# Side-chain changes in a nanobody against an Aureimonas DUF3833 protein

The target was a DUF3833 domain-containing protein from Aureimonas. Its binding site spanned several strands and neighboring loops, with a mixture of acidic, basic and hydrophobic side chains.

Target sequence: MKRRALCGAALAVSLGLLALPARAADDFSLRSFFAGHSVSGGEIRTLGLFRERFTARFEGQAKGDALDLDERFRFEDGPRLQRWHLVERGGRVTGTVETEDGEGKLQGPFPVSGTSGPDGAVLAYRGIAPGGGRWRFDFRHTITPRTDGTAGNRVRISRFGLPLAGARVTFAKSEAALAPHLADP

Starting nanobody (VHH) sequence: EVQLVESGGGLVQPGGSLRLSCAASGFTFSDYQMSWVRQAPGKGLEWVAVIFAAGGLTDYVDSVKGRFTISRDNAKKSLYLQMNSLRAEDTAVYYCARRTLISPNIIRGSSYVRGQGTLVTVSS

In silico complex, binder last:
């Protein structure tokens, strides 16, 4: 008679229990992306006449629905601070941003509104750019996660509906992850 | 009229030290962040260090951290840069600078009011 030696059918599929839909790279949220340390690199273009590359370092603290985020820019003319307080709830974003002006004085807080979800976030406010003057502009950030774990941010800067400047930025969780995205535009 | 006058530059060997000074006038010095910026031969202007108006907070470009120290004396309206462990790549004209809101770029501009500069040459 048979000895069933062995099945040892390795139900290897530990994986078999993962019939759940894969979580795409879109467990994105502002809190999850920016909690702890992150970095960015980008370029701002103004009126088609001025182009400037910059980097930033981020330190974020997420607690509940809230994110406190310090964004420390490095421009050719030196560092600037932007300080965010954001609340994500029910697909909405509310909060404030404070921004260091061209004389090094922190301006604001400026009210921030927007939306967020697994496909990214949109943030809007009227304020100043880091290192900006006394004029206020309308800022719109469109943040889109990427499959490599980075995120893109397209920034539109306008006044009275007129597009005046824009920036293209990559966010990453490390300098190493950012490096491939710092190619010349 | 805002005036910034730098001094203390010179020729020094690698590993040496220099102390730069800046005398400020024509504005309320204690109200402003102050910076040192530099321009190496054939290159653009590079920010080196900043000190906040109260004097407690400082920041530096990575290439000089641990070697350079910015300081200020608000009573004397003076800004200083102590430069230690100098390297050949530190060779530049160094400018005392105050940031300003005036800029050709209405969105963000890095205009400095700066002096004539003081030359630092680091050479064997």
């Amino acid at each position: 008679m048979k000895r069933r030696a062995l099945c040892g059918a390795a139900l290897a599929v530990s994986l078999g229990l993962l019939a759940l839909p894969a979580r795409a790279a879109d467990d994105f949220s502002l809190r999850s992306f920016f909690a702890g340390h992150s970095v960015s690199g980008g370029e701002i273009r103004t009126l088609g006449l001025f182009r400037e590359r910059f980097t930033a370092r981020f330190e974020g603290q997420a607690k509940g629905d809230a994110l406190d985020l310090d964004e420390r820019f490095r421009f050719e003319d030196g560092p600037r601070l932007q300080r965010w307080h954001l609340v994500e709830r029910g697909g909405r974003v509310t909060g404030t941003v404070e921004t260091e002006d061209g004389e090094g004085k922190l301006q604001g807080p400026f009210p921030v509104s927007g939306t967020s979800g697994p496909d990214g976030a949109v943030l809007a406010y009227r304020g100043i750019a880091p290192g900006g003057g006394r004029w206020r502009f309308d800022f719109r950030h469109t943040i889109t996660p990427r499959t490599d774990g980075t995120a893109g941010n397209r920034v539109r800067i306008s006044r009275f509906g007129l597009p005046l400047a824009g920036a293209r930025v990559t966010f990453a969780k490390s300098e190493a992850a950012l490096a491939p995205h710092l190619a010349d535009p | 009229e805002v005036q910034l006058v730098e001094s203390g530059g010179g020729l020094v060997q690698p590993g040496g030290s220099l102390r730069l000074s800046c005398a400020a006038s024509g504005f309320t010095f204690s109200d402003y962040q102050m910076s040192w910026v530099r321009q190496a031969p054939g290159k653009g202007l590079e920010w080196v260090a900043v000190i906040f108006a109260a004097g407690g907070l400082t920041d530096y470009v990575d290439s000089v951290k641990g070697r350079f120290t910015i300081s200020r004396d608000n009573a004397k309206k003076s800004l200083y840069l102590q430069m230690n462990s100098l390297r050949a790549e530190d060779t530049a004209v160094y400018y005392c600078a105050r940031r300003t809101l005036i800029s050709p770029n209405i969105i963000r501009g890095s205009s400095y009011v700066r002096g004539q500069g003081t030359l630092v040459t680091v050479s064997s």

All structures and outcomes were computed, and no affinity was measured. Residues are numbered sequentially along each chain, without an antibody numbering scheme. Each variant was made from and compared with the baseline, the best design up to that point.

## R99E

The R99E change in CDR3 was predicted to weaken binding severely and was discarded. The arginine had formed a salt bridge with target E100 and a hydrogen bond to the backbone of target P79, while lying against target R80. The variant could not be placed reliably, so its contacts were unknown. Repulsion between the new glutamate and target E100 was a plausible cause.

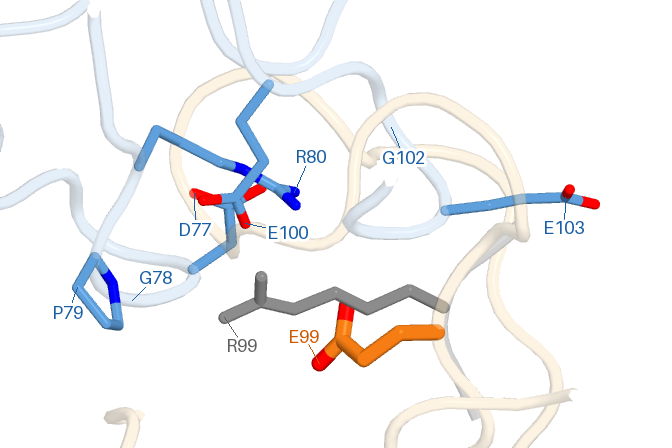
R99E overlaid on the earlier pose near target D77, P79, R80 and E100, with the old side chain in gray, the new one in orange and target residues in blue. Dashes in these pictures mark polar contacts in a single prediction; the discussion ignores those that don't recur across predictions.

## N105F

N105F, in CDR3, was predicted to improve binding and was carried forward. The asparagine had rested against target T46 and F50, whereas the phenylalanine met target W135, a suitable partner for an aromatic ring. Elsewhere, binder Y32 gained contact with target E103 and K105, and binder F52 with target L81, while some contacts were lost, including that of binder I106 with target F137. The gain may therefore have reflected a broader shift in pose.

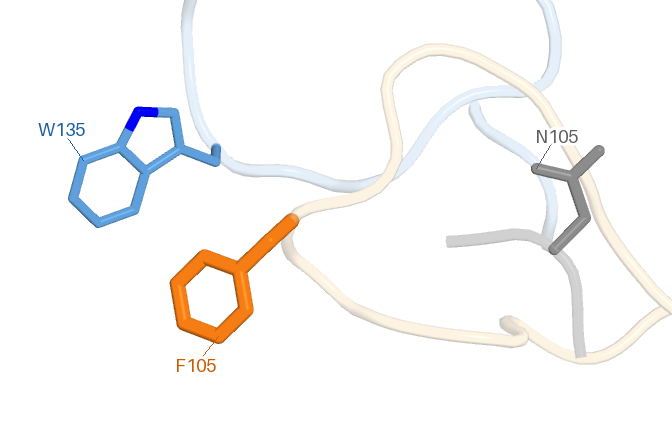
N105F beside target W135, with the old binder overlaid on the new pose.

## G55N

The calculation favored G55N in CDR2, and this variant became the baseline. The glycine had made no persistent contact, and the asparagine only grazed target R83. So slight a contact did not readily explain the gain.

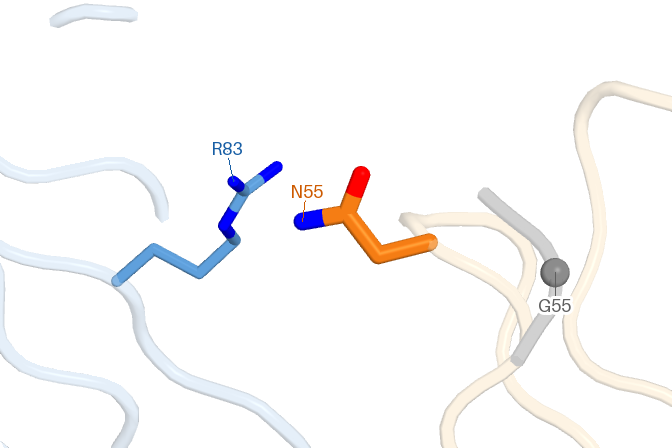
G55N beside target R83, with the old binder overlaid on the new pose.

## F52M

The F52M change in CDR2 was predicted to be highly damaging and was not kept. The phenylalanine had sat among target R72, P79, R80, L81 and E100, of which methionine reached only E100. Binder Q33 also lost hydrogen bonds to the backbones of target P79 and G104. A flexible chain apparently could not replace the broad, flat ring.

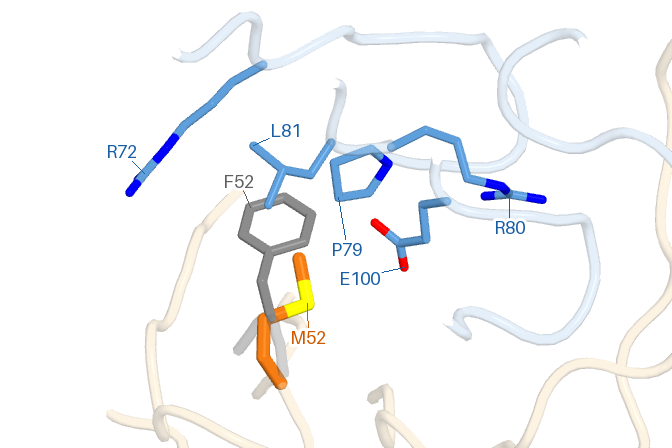
F52M among target R72, P79, R80, L81 and E100.

## N55D

N55D, in CDR2, was predicted to strengthen binding and joined N105F in the baseline. Where the asparagine had brushed target R83, the aspartate formed salt bridges with target R72 and R83. The two side chains are similar in size, so charge was the likely source of the gain. It seemed to outweigh both the nearness of acidic target D70 and a lost hydrogen bond between the binder T58 backbone and target R72.

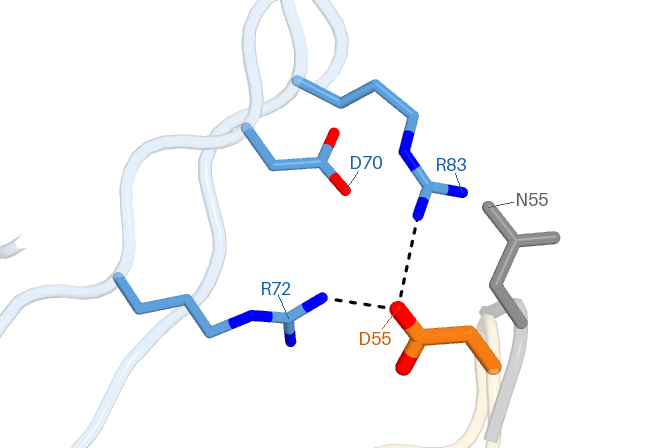
N55D with target D70, R72 and R83.

## S110R

The predicted effect of S110R in CDR3 was neutral, and serine was retained. The serine had hydrogen-bonded to target R80 and the backbone of target G102. The arginine instead formed a salt bridge with target E52 and lay against target D77, perhaps trading one set of interactions for another of similar value.

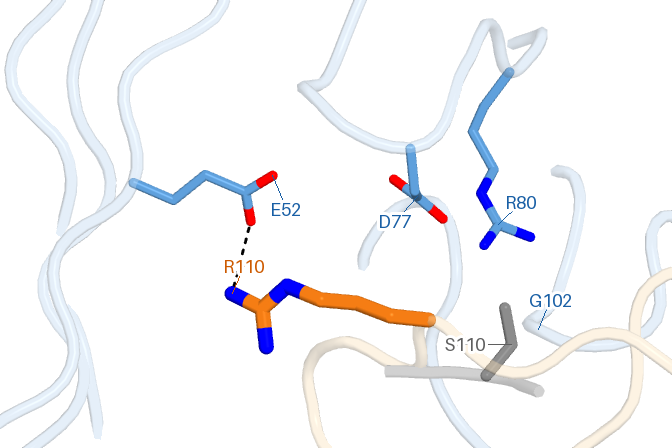
S110R with target E52, D77, R80 and G102.

## R99N

R99N, in CDR3, was predicted to be tolerated without benefit, leaving the baseline unchanged. In this baseline, the arginine's salt bridge was with target D77. Asparagine gave up that bridge but avoided the like charge of target R80, and it kept the hydrogen bond to the target D77 backbone and the contact with target E103. Together with R99E, this suggested that a positive charge was dispensable here and a negative one unwelcome.

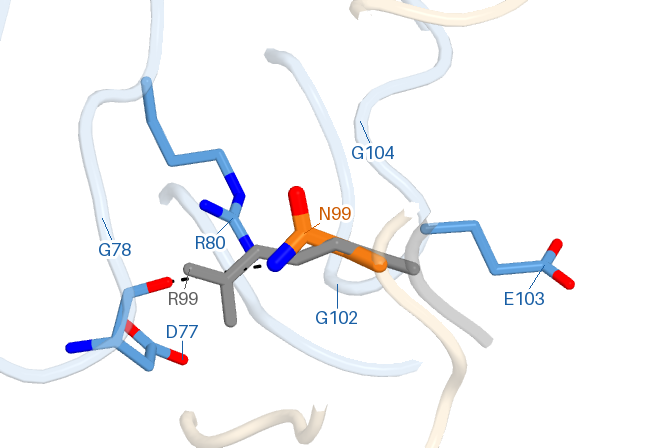
R99N near target D77, R80 and E103.

## F52I

The F52I change in CDR2 was predicted to impair binding and was set aside. Isoleucine held none of the ring's contacts with target R72, P79, R80, L81 and E100, and the hydrogen bonds of binder Q33 were rearranged. As with methionine, hydrophobicity alone appeared insufficient.

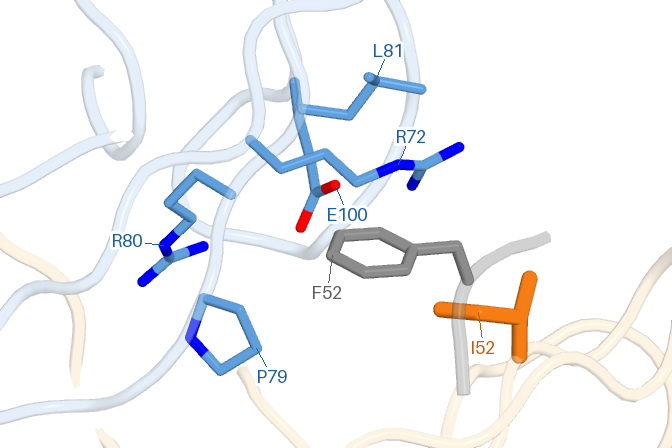
F52I among target R72, P79, R80, L81 and E100.

## G109S

The calculation was indifferent to G109S in CDR3, so glycine stayed. Both residues made the same backbone-to-backbone hydrogen bond with target G131, an interaction that needs no side chain.

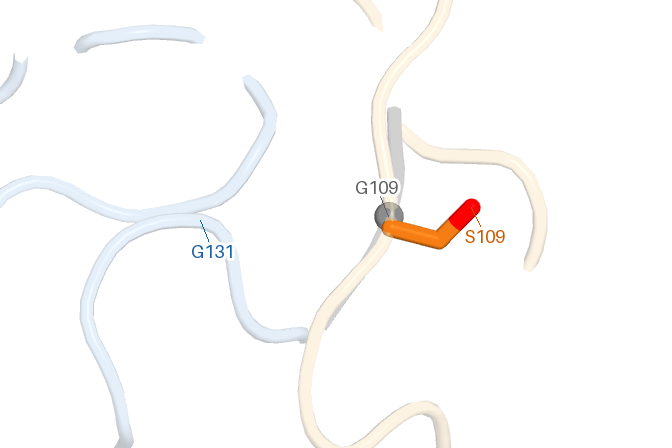
G109S beside target G131.

## F52P

F52P, in CDR2, was disfavored by the calculation and was dropped. Proline made no lasting contact with the target patch that phenylalanine had covered, and binder Q33 again lost hydrogen bonds to target P79 and G104. Proline may also have constrained the backbone, but loss of the aromatic ring was common to every replacement here.

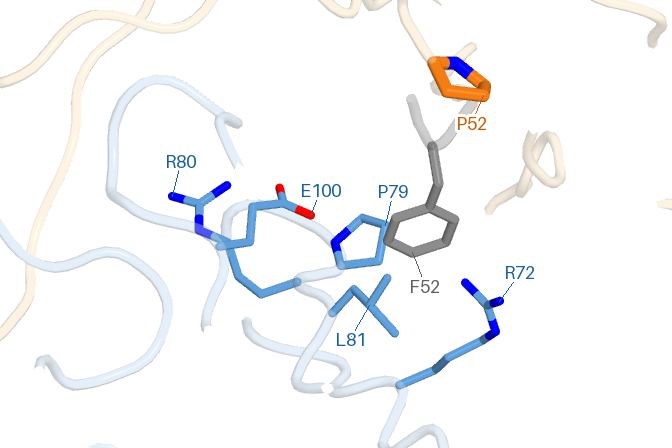
F52P among target R72, P79, R80, L81 and E100.

## Y112F

The Y112F change in CDR3 was predicted to leave binding about the same and was not adopted. Removing the hydroxyl reduced a hydrogen bond with the target D77 backbone to a marginal contact, implying that this bond contributed little.

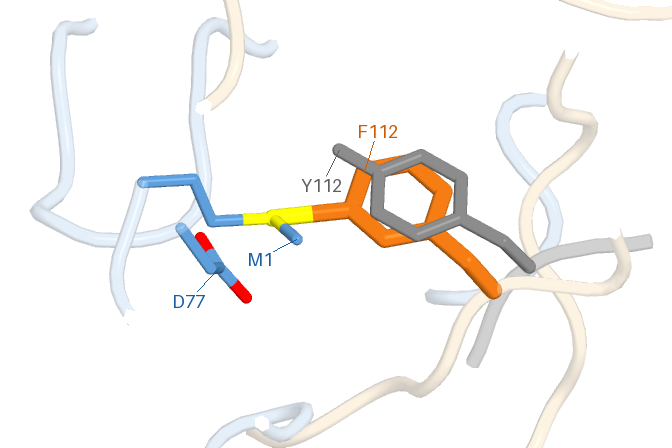
Y112F with target M1 and D77.

## Y32F

Y32F, in CDR1, had a neutral predicted effect, and the baseline stood. Either ring lay against target E103 and K105, so the hydroxyl appeared unnecessary for this packing.

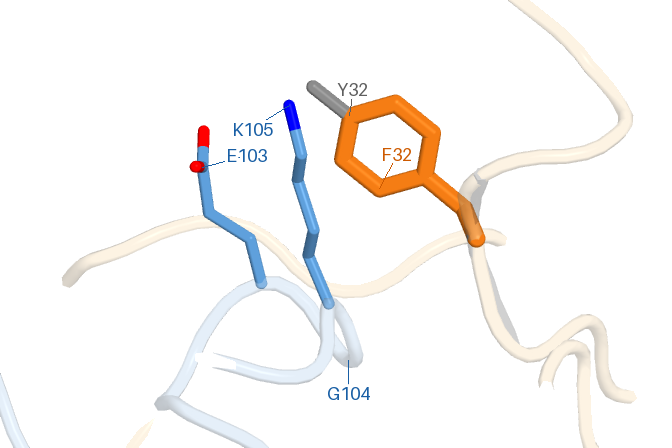
Y32F with target E103, G104 and K105.

## F105N

The F105N reversion in CDR3 was predicted to be tolerated, with no clear gain or loss, and phenylalanine was kept. Asparagine now contacted target W135 as the ring had, without returning to target T46 and F50. The earlier advantage of N105F thus seemed to depend on context, and this pose did not require an aromatic residue here.

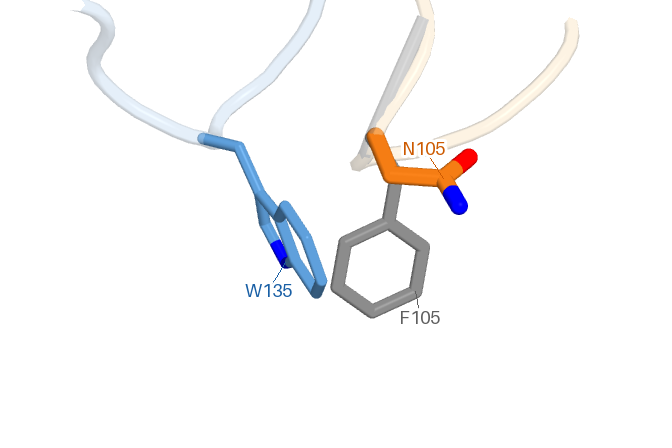
F105N beside target W135.

## R98Y

The predicted effect of R98Y in CDR3 was negative, so arginine remained. It had formed a salt bridge with target E103, whereas tyrosine found no stable partner on the target. Loss of this charge pair was the simplest explanation.

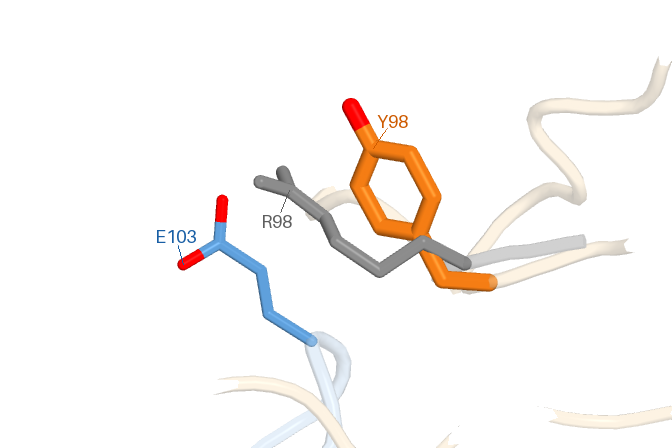
R98Y beside target E103.

## R108K

R108K, in CDR3, was neither favored nor disfavored by the calculation and was not carried forward. Lysine preserved the salt bridge with target E52 and the packing against target F75. It lost the bridge to target D77 and the hydrogen bond to the target P130 backbone, but touched target G131 and no longer lay close to positively charged target R80, which may have compensated.

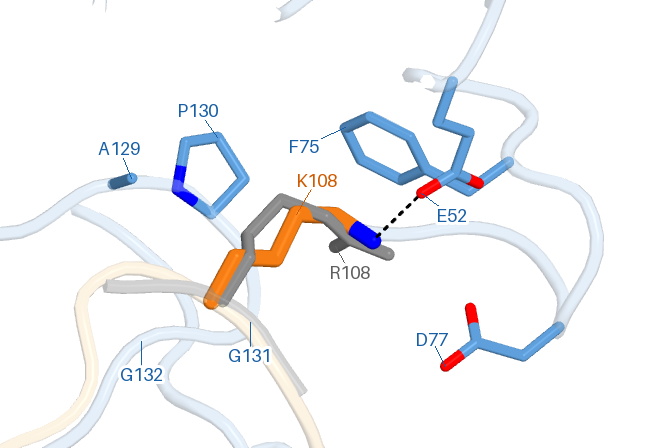
R108K near target E52, F75, D77, P130 and G131.

## The final design and the target's preferences

The best design carried G55D, reached by way of asparagine, and N105F. It was predicted to bind far better than the starting nanobody, and its interface was modelled with confidence.

Final sequence: EVQLVESGGGLVQPGGSLRLSCAASGFTFSDYQMSWVRQAPGKGLEWVAVIFAADGLTDYVDSVKGRFTISRDNAKKSLYLQMNSLRAEDTAVYYCARRTLISPFIIRGSSYVRGQGTLVTVSS

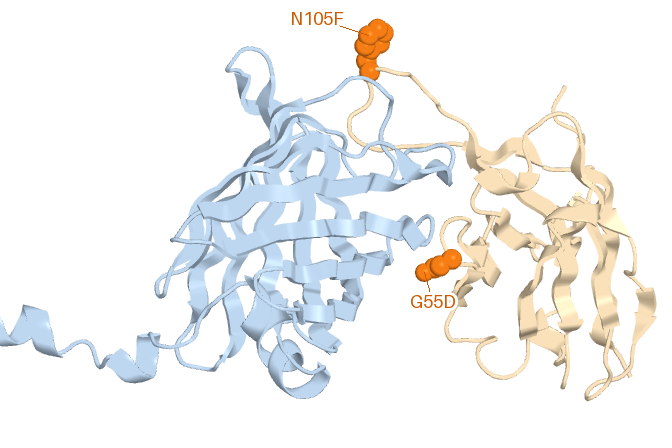
The final complex, with the target in pale blue, the binder in pale orange and the side chains changed by G55D and N105F as orange spheres.

The predictions favored phenylalanine at binder position 52, covering the target patch around P79 and L81, together with charges matched to the local surface. These were an aspartate at binder position 55, facing target R72 and R83, and an arginine at binder position 98, facing target E103. Binder Q33, D59 and I107 also made modelled contacts, but were never varied.

The calculation allowed more latitude elsewhere in the binder. It accepted arginine or asparagine at 99, either arginine or lysine at 108 and, in the final background, phenylalanine or asparagine at 105. Serine at 109, arginine at 110 and removal of the hydroxyl at 32 or 112 made little difference. The predictions argued against methionine, isoleucine or proline at 52, tyrosine in place of the charged residue at 98, and an acidic side chain at 99.